Nanobody design against a GMP phosphodiesterase delta subunit domain

The target is a GMP phosphodiesterase delta subunit domain-containing protein from Bilateria.

Target sequence: MFLIAVSDDFRIEFEQADIGKNDDDAGGRFVRYQFTPQFLRLKHVTATVEFIVGNRTVNKFRMIERHYFRDSLLKSFDFEFGFCIPNSRNTCDHIYDFPQLSEEMMEKMIANPYETRSDSFYFVDDRLIMHNKADYAYDGVA

Starting nanobody, numbered sequentially rather than by an antibody scheme: EVQLVESGGGLVQAGGSLRLSCVASGIIFKHALLAWYRQPPGNERDWVATILDDIKMYADSVKGRFTVSRDNAKNTLYLQMNSLEPEDTATYYCWDLENNIWGQGTLVTVSS

Modelled complex:
Amino acid sequence: MFLIAVSDDFRIEFEQADIGKNDDDAGGRFVRYQFTPQFLRLKHVTATVEFIVGNRTVNKFRMIERHYFRDSLLKSFDFEFGFCIPNSRNTCDHIYDFPQLSEEMMEKMIANPYETRSDSFYFVDDRLIMHNKADYAYDGVA
Amino acid sequence: EVQLVESGGGLVQAGGSLRLSCVASGIIFKHALLAWYRQPPGNERDWVATILDDIKMYADSVKGRFTVSRDNAKNTLYLQMNSLEPEDTATYYCWDLENNIWGQGTLVTVSS
Repeated sequence: MFLIAVSDDFRIEFEQADIGKNDDDAGGRFVRYQFTPQFLRLKHVTATVEFIVGNRTVNKFRMIERHYFRDSLLKSFDFEFGFCIPNSRNTCDHIYDFPQLSEEMMEKMIANPYETRSDSFYFVDDRLIMHNKADYAYDGVA
Repeated sequence: EVQLVESGGGLVQAGGSLRLSCVASGIIFKHALLAWYRQPPGNERDWVATILDDIKMYADSVKGRFTVSRDNAKNTLYLQMNSLEPEDTATYYCWDLENNIWGQGTLVTVSS
């Protein structure tokens, strides 16, 4: 997962050219992942985020990501990057400490591709600037 | 279908209080990212407050005076507005970010 923000205000650029809409609307993108069943047994997954800060000081950069199976919240992650220096390029590793899932839950997630989903919400100084969505299958072949 | 309906606006004197409501239908309310925006006369919409689960965020201009909350049993988002000032005069909207759905708005007028 990569985040690239290039702007002198609140706009953010992503690898696949997703862009925020106007002030009243936080545009986003959708990504579909397919993993093997063994992925569900991982305890920690690291994603690298790269972002560029424009001319304005950012006092708080924060990302909240929520993972669901159907209507059930599995885990909520809160990554606080904090203060960002103007005109800087930054790389940060997000370490996801996934919950221990029961064998029953894992079997359901494997048997029901793309019913596991996530929402990622990005905030600059508490203002929502971007919302990304993903869904997941775990029925892939190694 | 997703619908958002605001209510509770009206005329109030400076220093007064109002509680706005936004009733939602057609969404999974307890997980929704919901926000309040306002549009002062002759101006663009401006962010007021956001709620995601128990996380509440406010614009600097309203911190300490306004409180956002939700009642998941009633599918209702609230905005409690205290110590109102004439500058708070605006049409207030609720917004469901995930579905990009706005309510119709409710007018708040704060007189001096």

Every structure and outcome described here is a model's prediction, and none comes from an experiment.

Round 1 changes M to L at position 57 in the binder's CDR2, where methionine rests against target F123 and D126. Under this mutation, the predicted interface becomes neither stronger nor weaker. Leucine keeps both contacts, apparently serving as a similarly sized hydrophobic substitute. The starting design remains the parent, the best design so far, which only an improvement replaces.

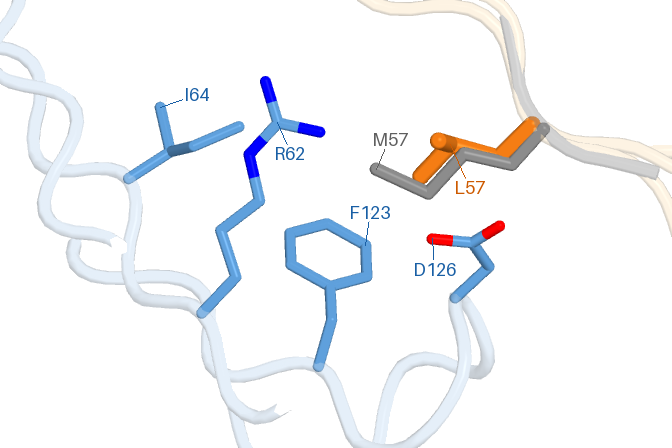
M to L at position 57, with the old side chain gray, the new one orange, and target R62, I64, F123 and D126 blue. Only one of the repeated predictions is pictured each time, with dashes for its possible hydrogen bonds; a bond that most other predictions lack is treated as absent in the text.

Round 2 changes L to P at position 52 and D to R at position 53. L52 lies against target I64 and R66, and D53 forms a salt bridge with that arginine. The computed outcome against the parent is a large loss. No reliable pose emerges. Proline may distort CDR2 and arginine may repel target R66, but the effects cannot be separated.

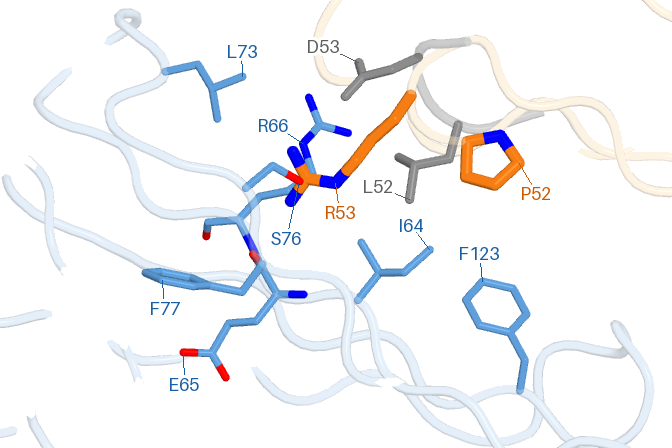
L to P at position 52 and D to R at position 53, overlaid on the parent's pose near target I64, R66 and L73.

Round 3 changes L to Y at position 52 and E to Y at position 98. L52 contacts target I64 and R66, while E98 in CDR3 touches target H131 near the like-charged D119. With both mutations, predicted binding goes down sharply. The binder has no dependable placement, and either ring could be too bulky.

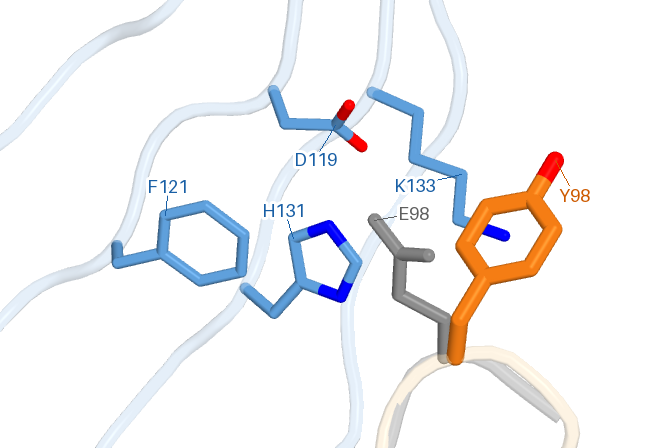
E to Y at position 98, overlaid on the parent's pose near target D119, F121, H131 and K133.

Round 4 changes L to E at position 52, beside target I64 and R66, and E to W at position 98, beside target H131. The modelled interface becomes much weaker, with no convincing pose. A charge against target I64 or a large indole in CDR3 might outweigh any relief of repulsion from target D119.

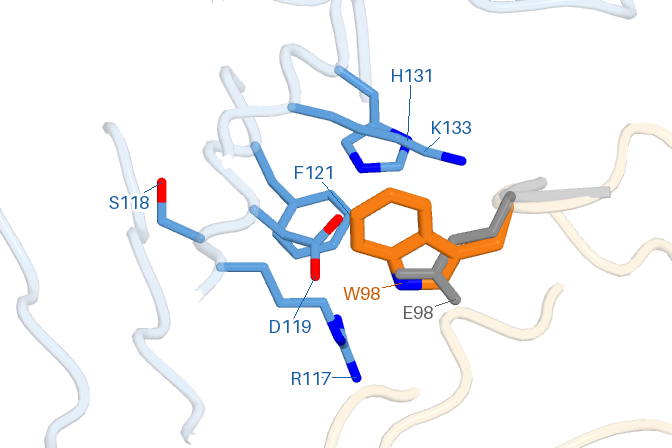
E to W at position 98, overlaid on the parent's pose near target D119, F121, H131 and K133.

Round 5 changes only E to D at position 98, shortening the acid that touches target H131 near D119. The predicted result is a large loss, and the pose becomes uncertain. Since the charge is unchanged, glutamate's reach or its effect on loop shape probably matters.

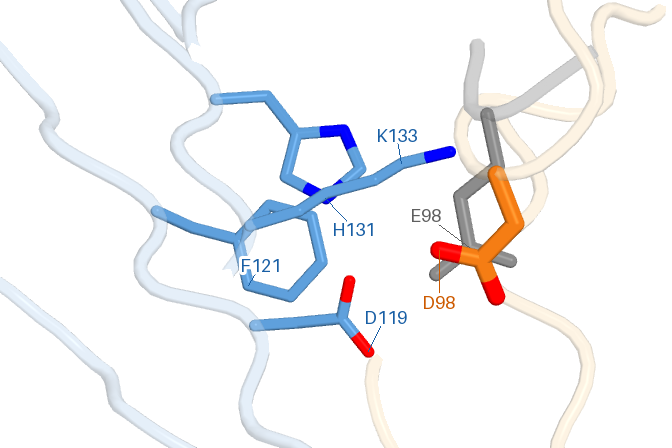
E to D at position 98, with target D119, F121, H131 and K133.

Round 6 changes I to Y at position 55 in CDR2, where isoleucine grazes target R62 and I64. If you make this mutation, expected binding goes down. No trustworthy pose results, and such light original contacts do little to explain the loss.

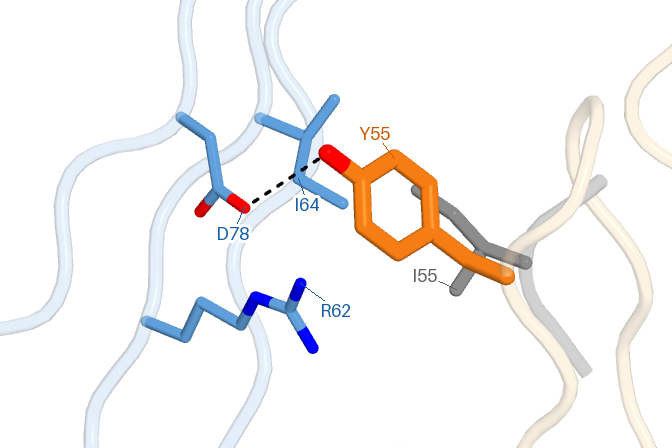
I to Y at position 55, with target R62, I64 and D78.

Round 7 changes K to T at position 56 and M to L at position 57. K56 has no consistent target contact, while M57 meets target F123 and D126. Under this pair, the predicted interface becomes much stronger, and the variant becomes the parent. T56 also lacks a steady partner, and L57 keeps methionine's contacts. Elsewhere, binder D53 packs against target R66, binder K63 forms a salt bridge with target D126, and binder W95 settles against target L128. Because L57 alone is neutral in round 1, T56 seems to contribute, at least alongside it, perhaps by adjusting how CDR2 sits.

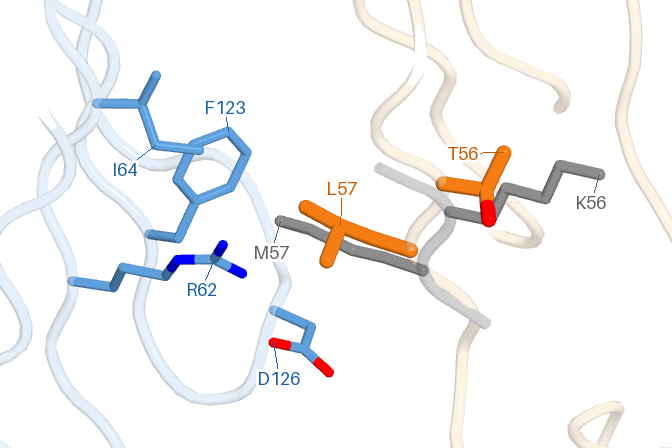
K to T at position 56 and M to L at position 57, with target R62, I64, F123 and D126.

Round 8 changes L to Y at position 52 and Y to F at position 58. In this parent, L52 contacts target R66 and F121, and Y58 brushes target D126. The computed binding outcome is a large loss, without a reliable pose. Crowding by Y52 would fit round 3, though the missing hydroxyl at 58 could also matter.

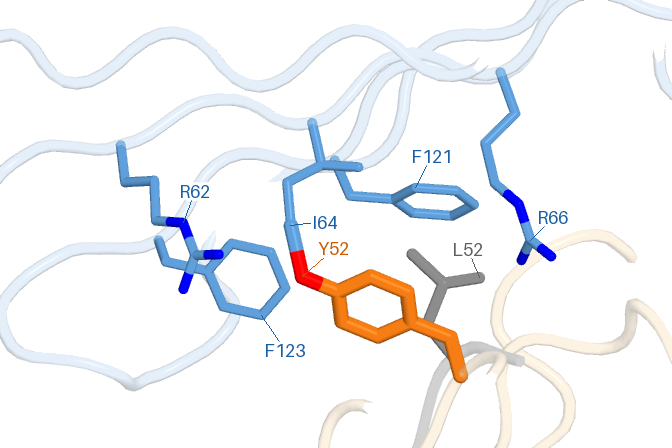
L to Y at position 52, with target I64, R66, F121 and F123.

Round 9 changes Y to H at position 58 and E to A at position 98, residues that only skim target D126 and K133, respectively. Predicted binding falls steeply. The binder cannot be placed with confidence, and these marginal contacts do not reveal which mutation is responsible.

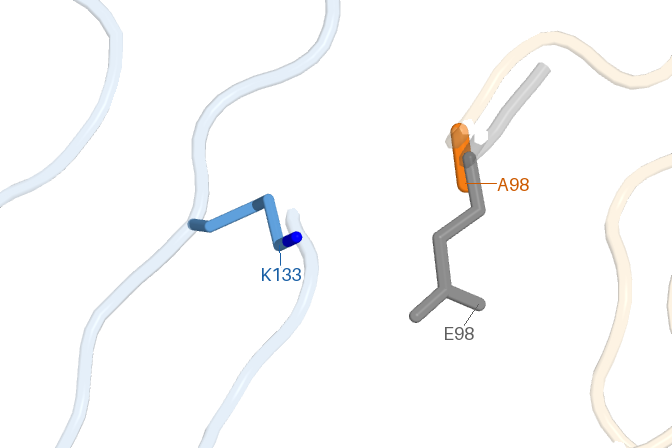
E to A at position 98, overlaid on the parent's pose near target K133.

Round 10 changes L to M at position 57 and L to I at position 97. L57 touches target F123 and D126, while L97 in CDR3 sits against target F121, L128 and H131. The modelled interface becomes weaker. M57 keeps both partners, but I97 retains only target L128, and the pose shifts. Binder I28 gains contact with target D71, and binder E98 gains packing against target F121 and a backbone hydrogen bond to K133. Meanwhile, binder H31 loses its hydrogen bond to the target's D71 backbone, and binder L33 and L52 leave target L128 and F121, respectively. Reduced hydrophobic packing may explain the loss, although neither mutation is isolated.

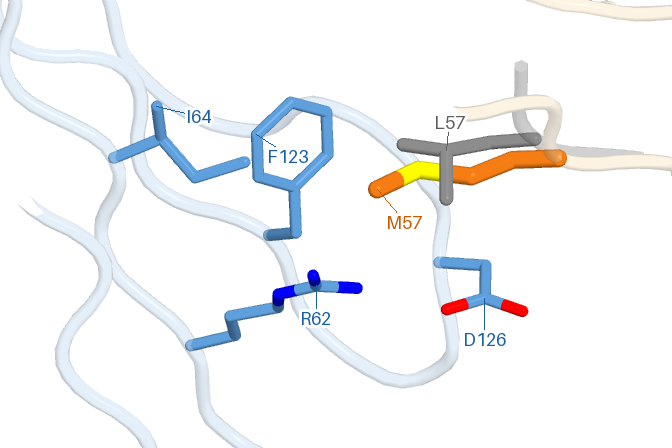
L to M at position 57, with target R62, I64, F123 and D126.

Round 11 changes L to F at position 57, against target F123 and D126, and Y to N at position 58, at the edge of that aspartate. Relative to the parent, the prediction is a large loss. F57 keeps leucine's partners, while N58 has no steady one. Binder H31 loses its bond to target D71, binder D46 its salt bridge with target R127, and binder W95 its packing against target L128. The local changes seem to loosen the wider interface.

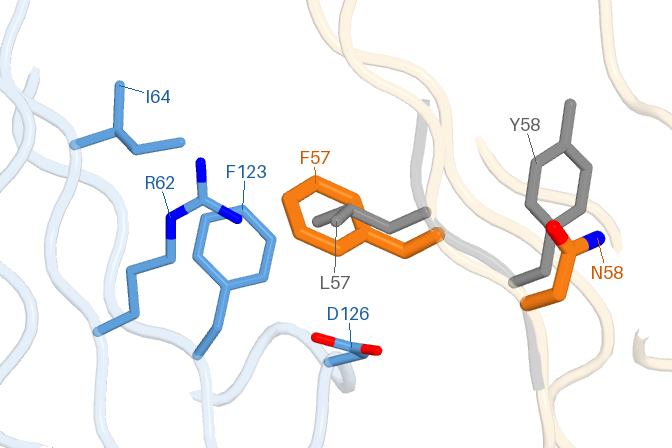
L to F at position 57 and Y to N at position 58, with target R62, I64, F123 and D126.

Round 12 changes L to V at position 57, against target F123 and D126, and L to F at position 97, against target F121, L128 and H131. If you make both, expected binding drops greatly. No credible pose remains. Valine may fall short of its partners, or phenylalanine may overfill its site.

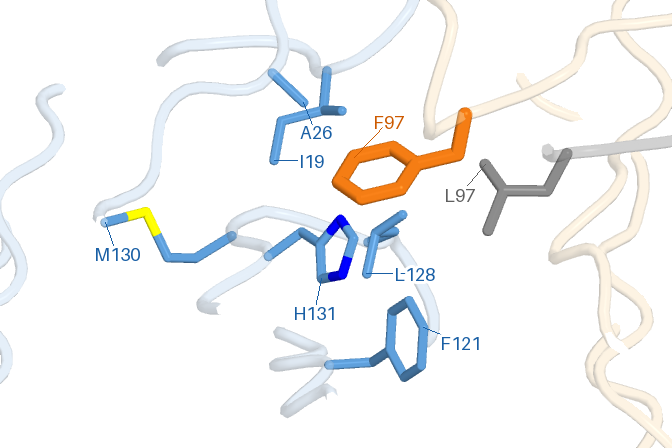
L to F at position 97, with target F121, L128, M130 and H131.

Round 13 changes I to T at position 55, which lightly touches target I64 and R66 in this parent. The predicted interface becomes much weaker and has no settled pose. With tyrosine also unfavorable, an aliphatic side chain may help shape CDR2, though the contacts do not establish this.

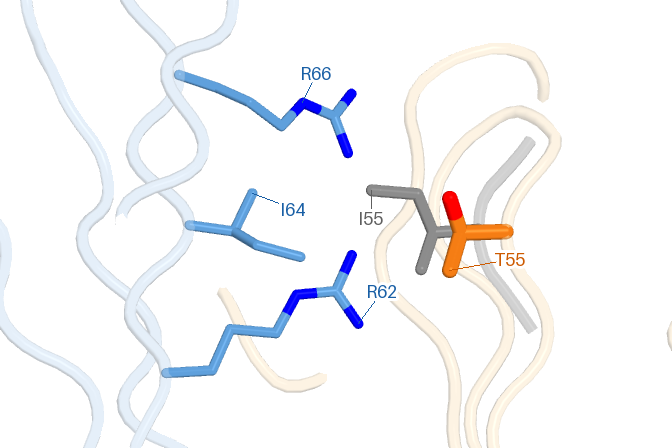
I to T at position 55, with target R62, I64 and R66.

Round 14 changes L to V at position 97, where leucine meets target F121, L128 and H131. The computed binding outcome is a gain, and this variant becomes the parent. In a shifted pose, V97 keeps target F121 and L128, while binder E98 packs against target D119 and H131 and makes a backbone hydrogen bond to K133. Binder H31 gives up its bond to target D71, and binder L33 and D53 lose packing against target L128 and R66, respectively. The smaller side chain plausibly lets E98 approach while preserving two hydrophobic partners, of which I97 in round 10 keeps only one.

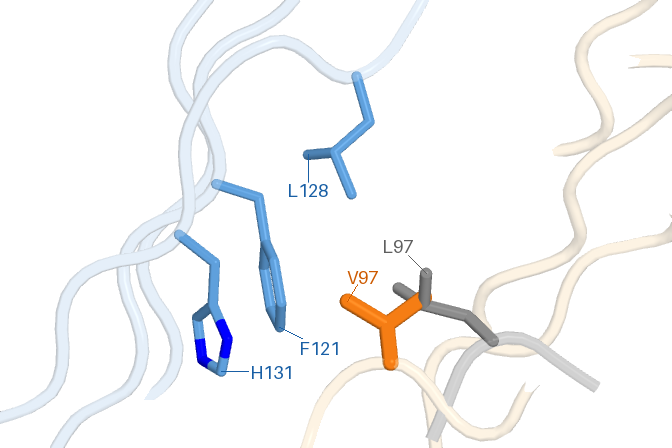
L to V at position 97, with target F121, L128 and H131.

Round 15 changes L to W at position 33 in CDR1, where leucine rests on target F121. With this mutation, predicted binding goes far down. No reliable pose is found, suggesting that the indole needs more room than the site offers.

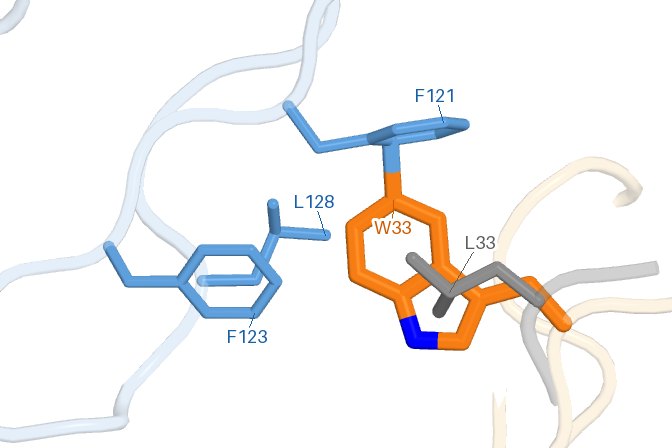
L to W at position 33, with target F121, F123 and L128.

Round 16 changes L to F at position 52, against target I64 and R66, and L to P at position 57, against target F123 and D126. The modelled interface becomes far weaker, and its geometry is uncertain. Either the ring's bulk or proline's backbone constraint could disrupt CDR2.

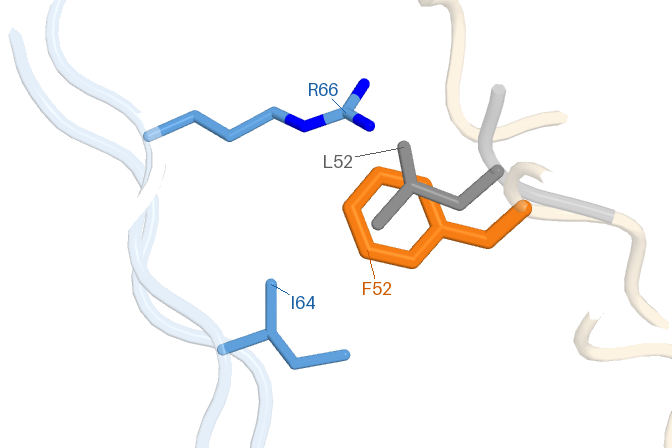
L to F at position 52, with target I64 and R66.

Round 17 changes W to F at position 95 in CDR3, where tryptophan now just reaches target L128. The predicted outcome is a large loss. F95 has no consistent target contact, and the pose moves. Tryptophan may support the loop's shape, since its slight contact hardly explains so large an effect.

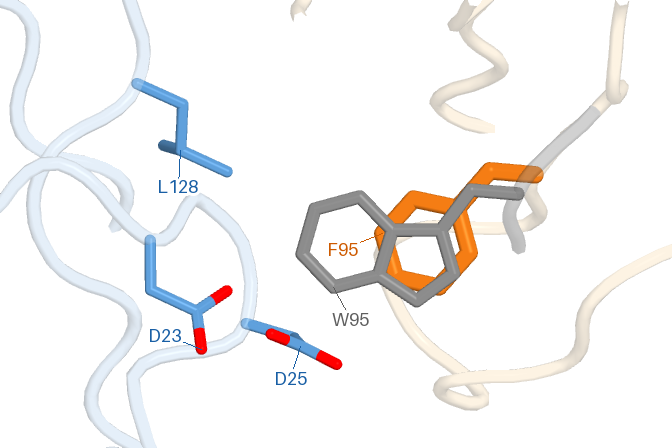
W to F at position 95, with target D23, D25 and L128.

Round 18 changes L to N at position 57, where leucine lies against target F123 and D126. If you make this mutation, expected binding falls sharply. There is no dependable pose, probably because a polar amide replaces hydrocarbon against the target's aromatic ring.

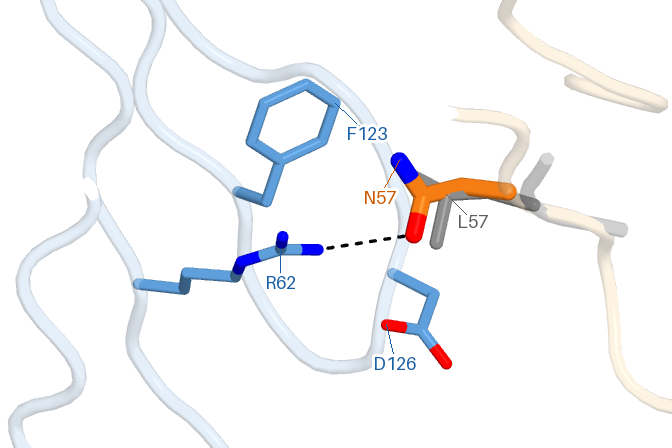
L to N at position 57, with target R62, F123 and D126.

The best design comes from round 14 and carries K to T at position 56, M to L at position 57 and L to V at position 97. Its predicted binding is far better than the starting design's, with moderate confidence in the modelled interface.

Final sequence: EVQLVESGGGLVQAGGSLRLSCVASGIIFKHALLAWYRQPPGNERDWVATILDDITLYADSVKGRFTVSRDNAKNTLYLQMNSLEPEDTATYYCWDVENNIWGQGTLVTVSS

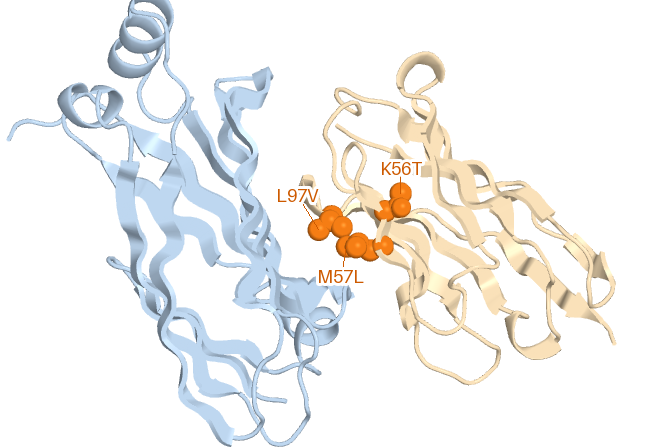
The final complex, with the target pale blue, the binder pale orange, and side chains that differ from the start as orange spheres.

The predictions favor modestly sized aliphatic side chains against the target's strands: binder L33 on target F121, binder V97 on target F121 and L128, binder L52 on target I64 and R66, and binder L57, accompanied by T56, on target F123 and D126. Polar contacts complete the interface. Binder H31 and D53 engage target R66, and the framework's D46 and W47 meet target R127. At binder position 98, glutamate is favored despite the nearby target D119, and it reaches target F121, H131 and K133.

The predictions disfavor tryptophan at binder position 33, asparagine at 57 and a shorter acid at 98. Aromatics at 52, 57, 97 and 98, prolines in CDR2, an acid at 52 and charge reversal at 53 also look risky, although that evidence comes only from paired mutations. Binder I55 and W95 are worth keeping, because replacing either lowers predicted binding even though they scarcely touch the target.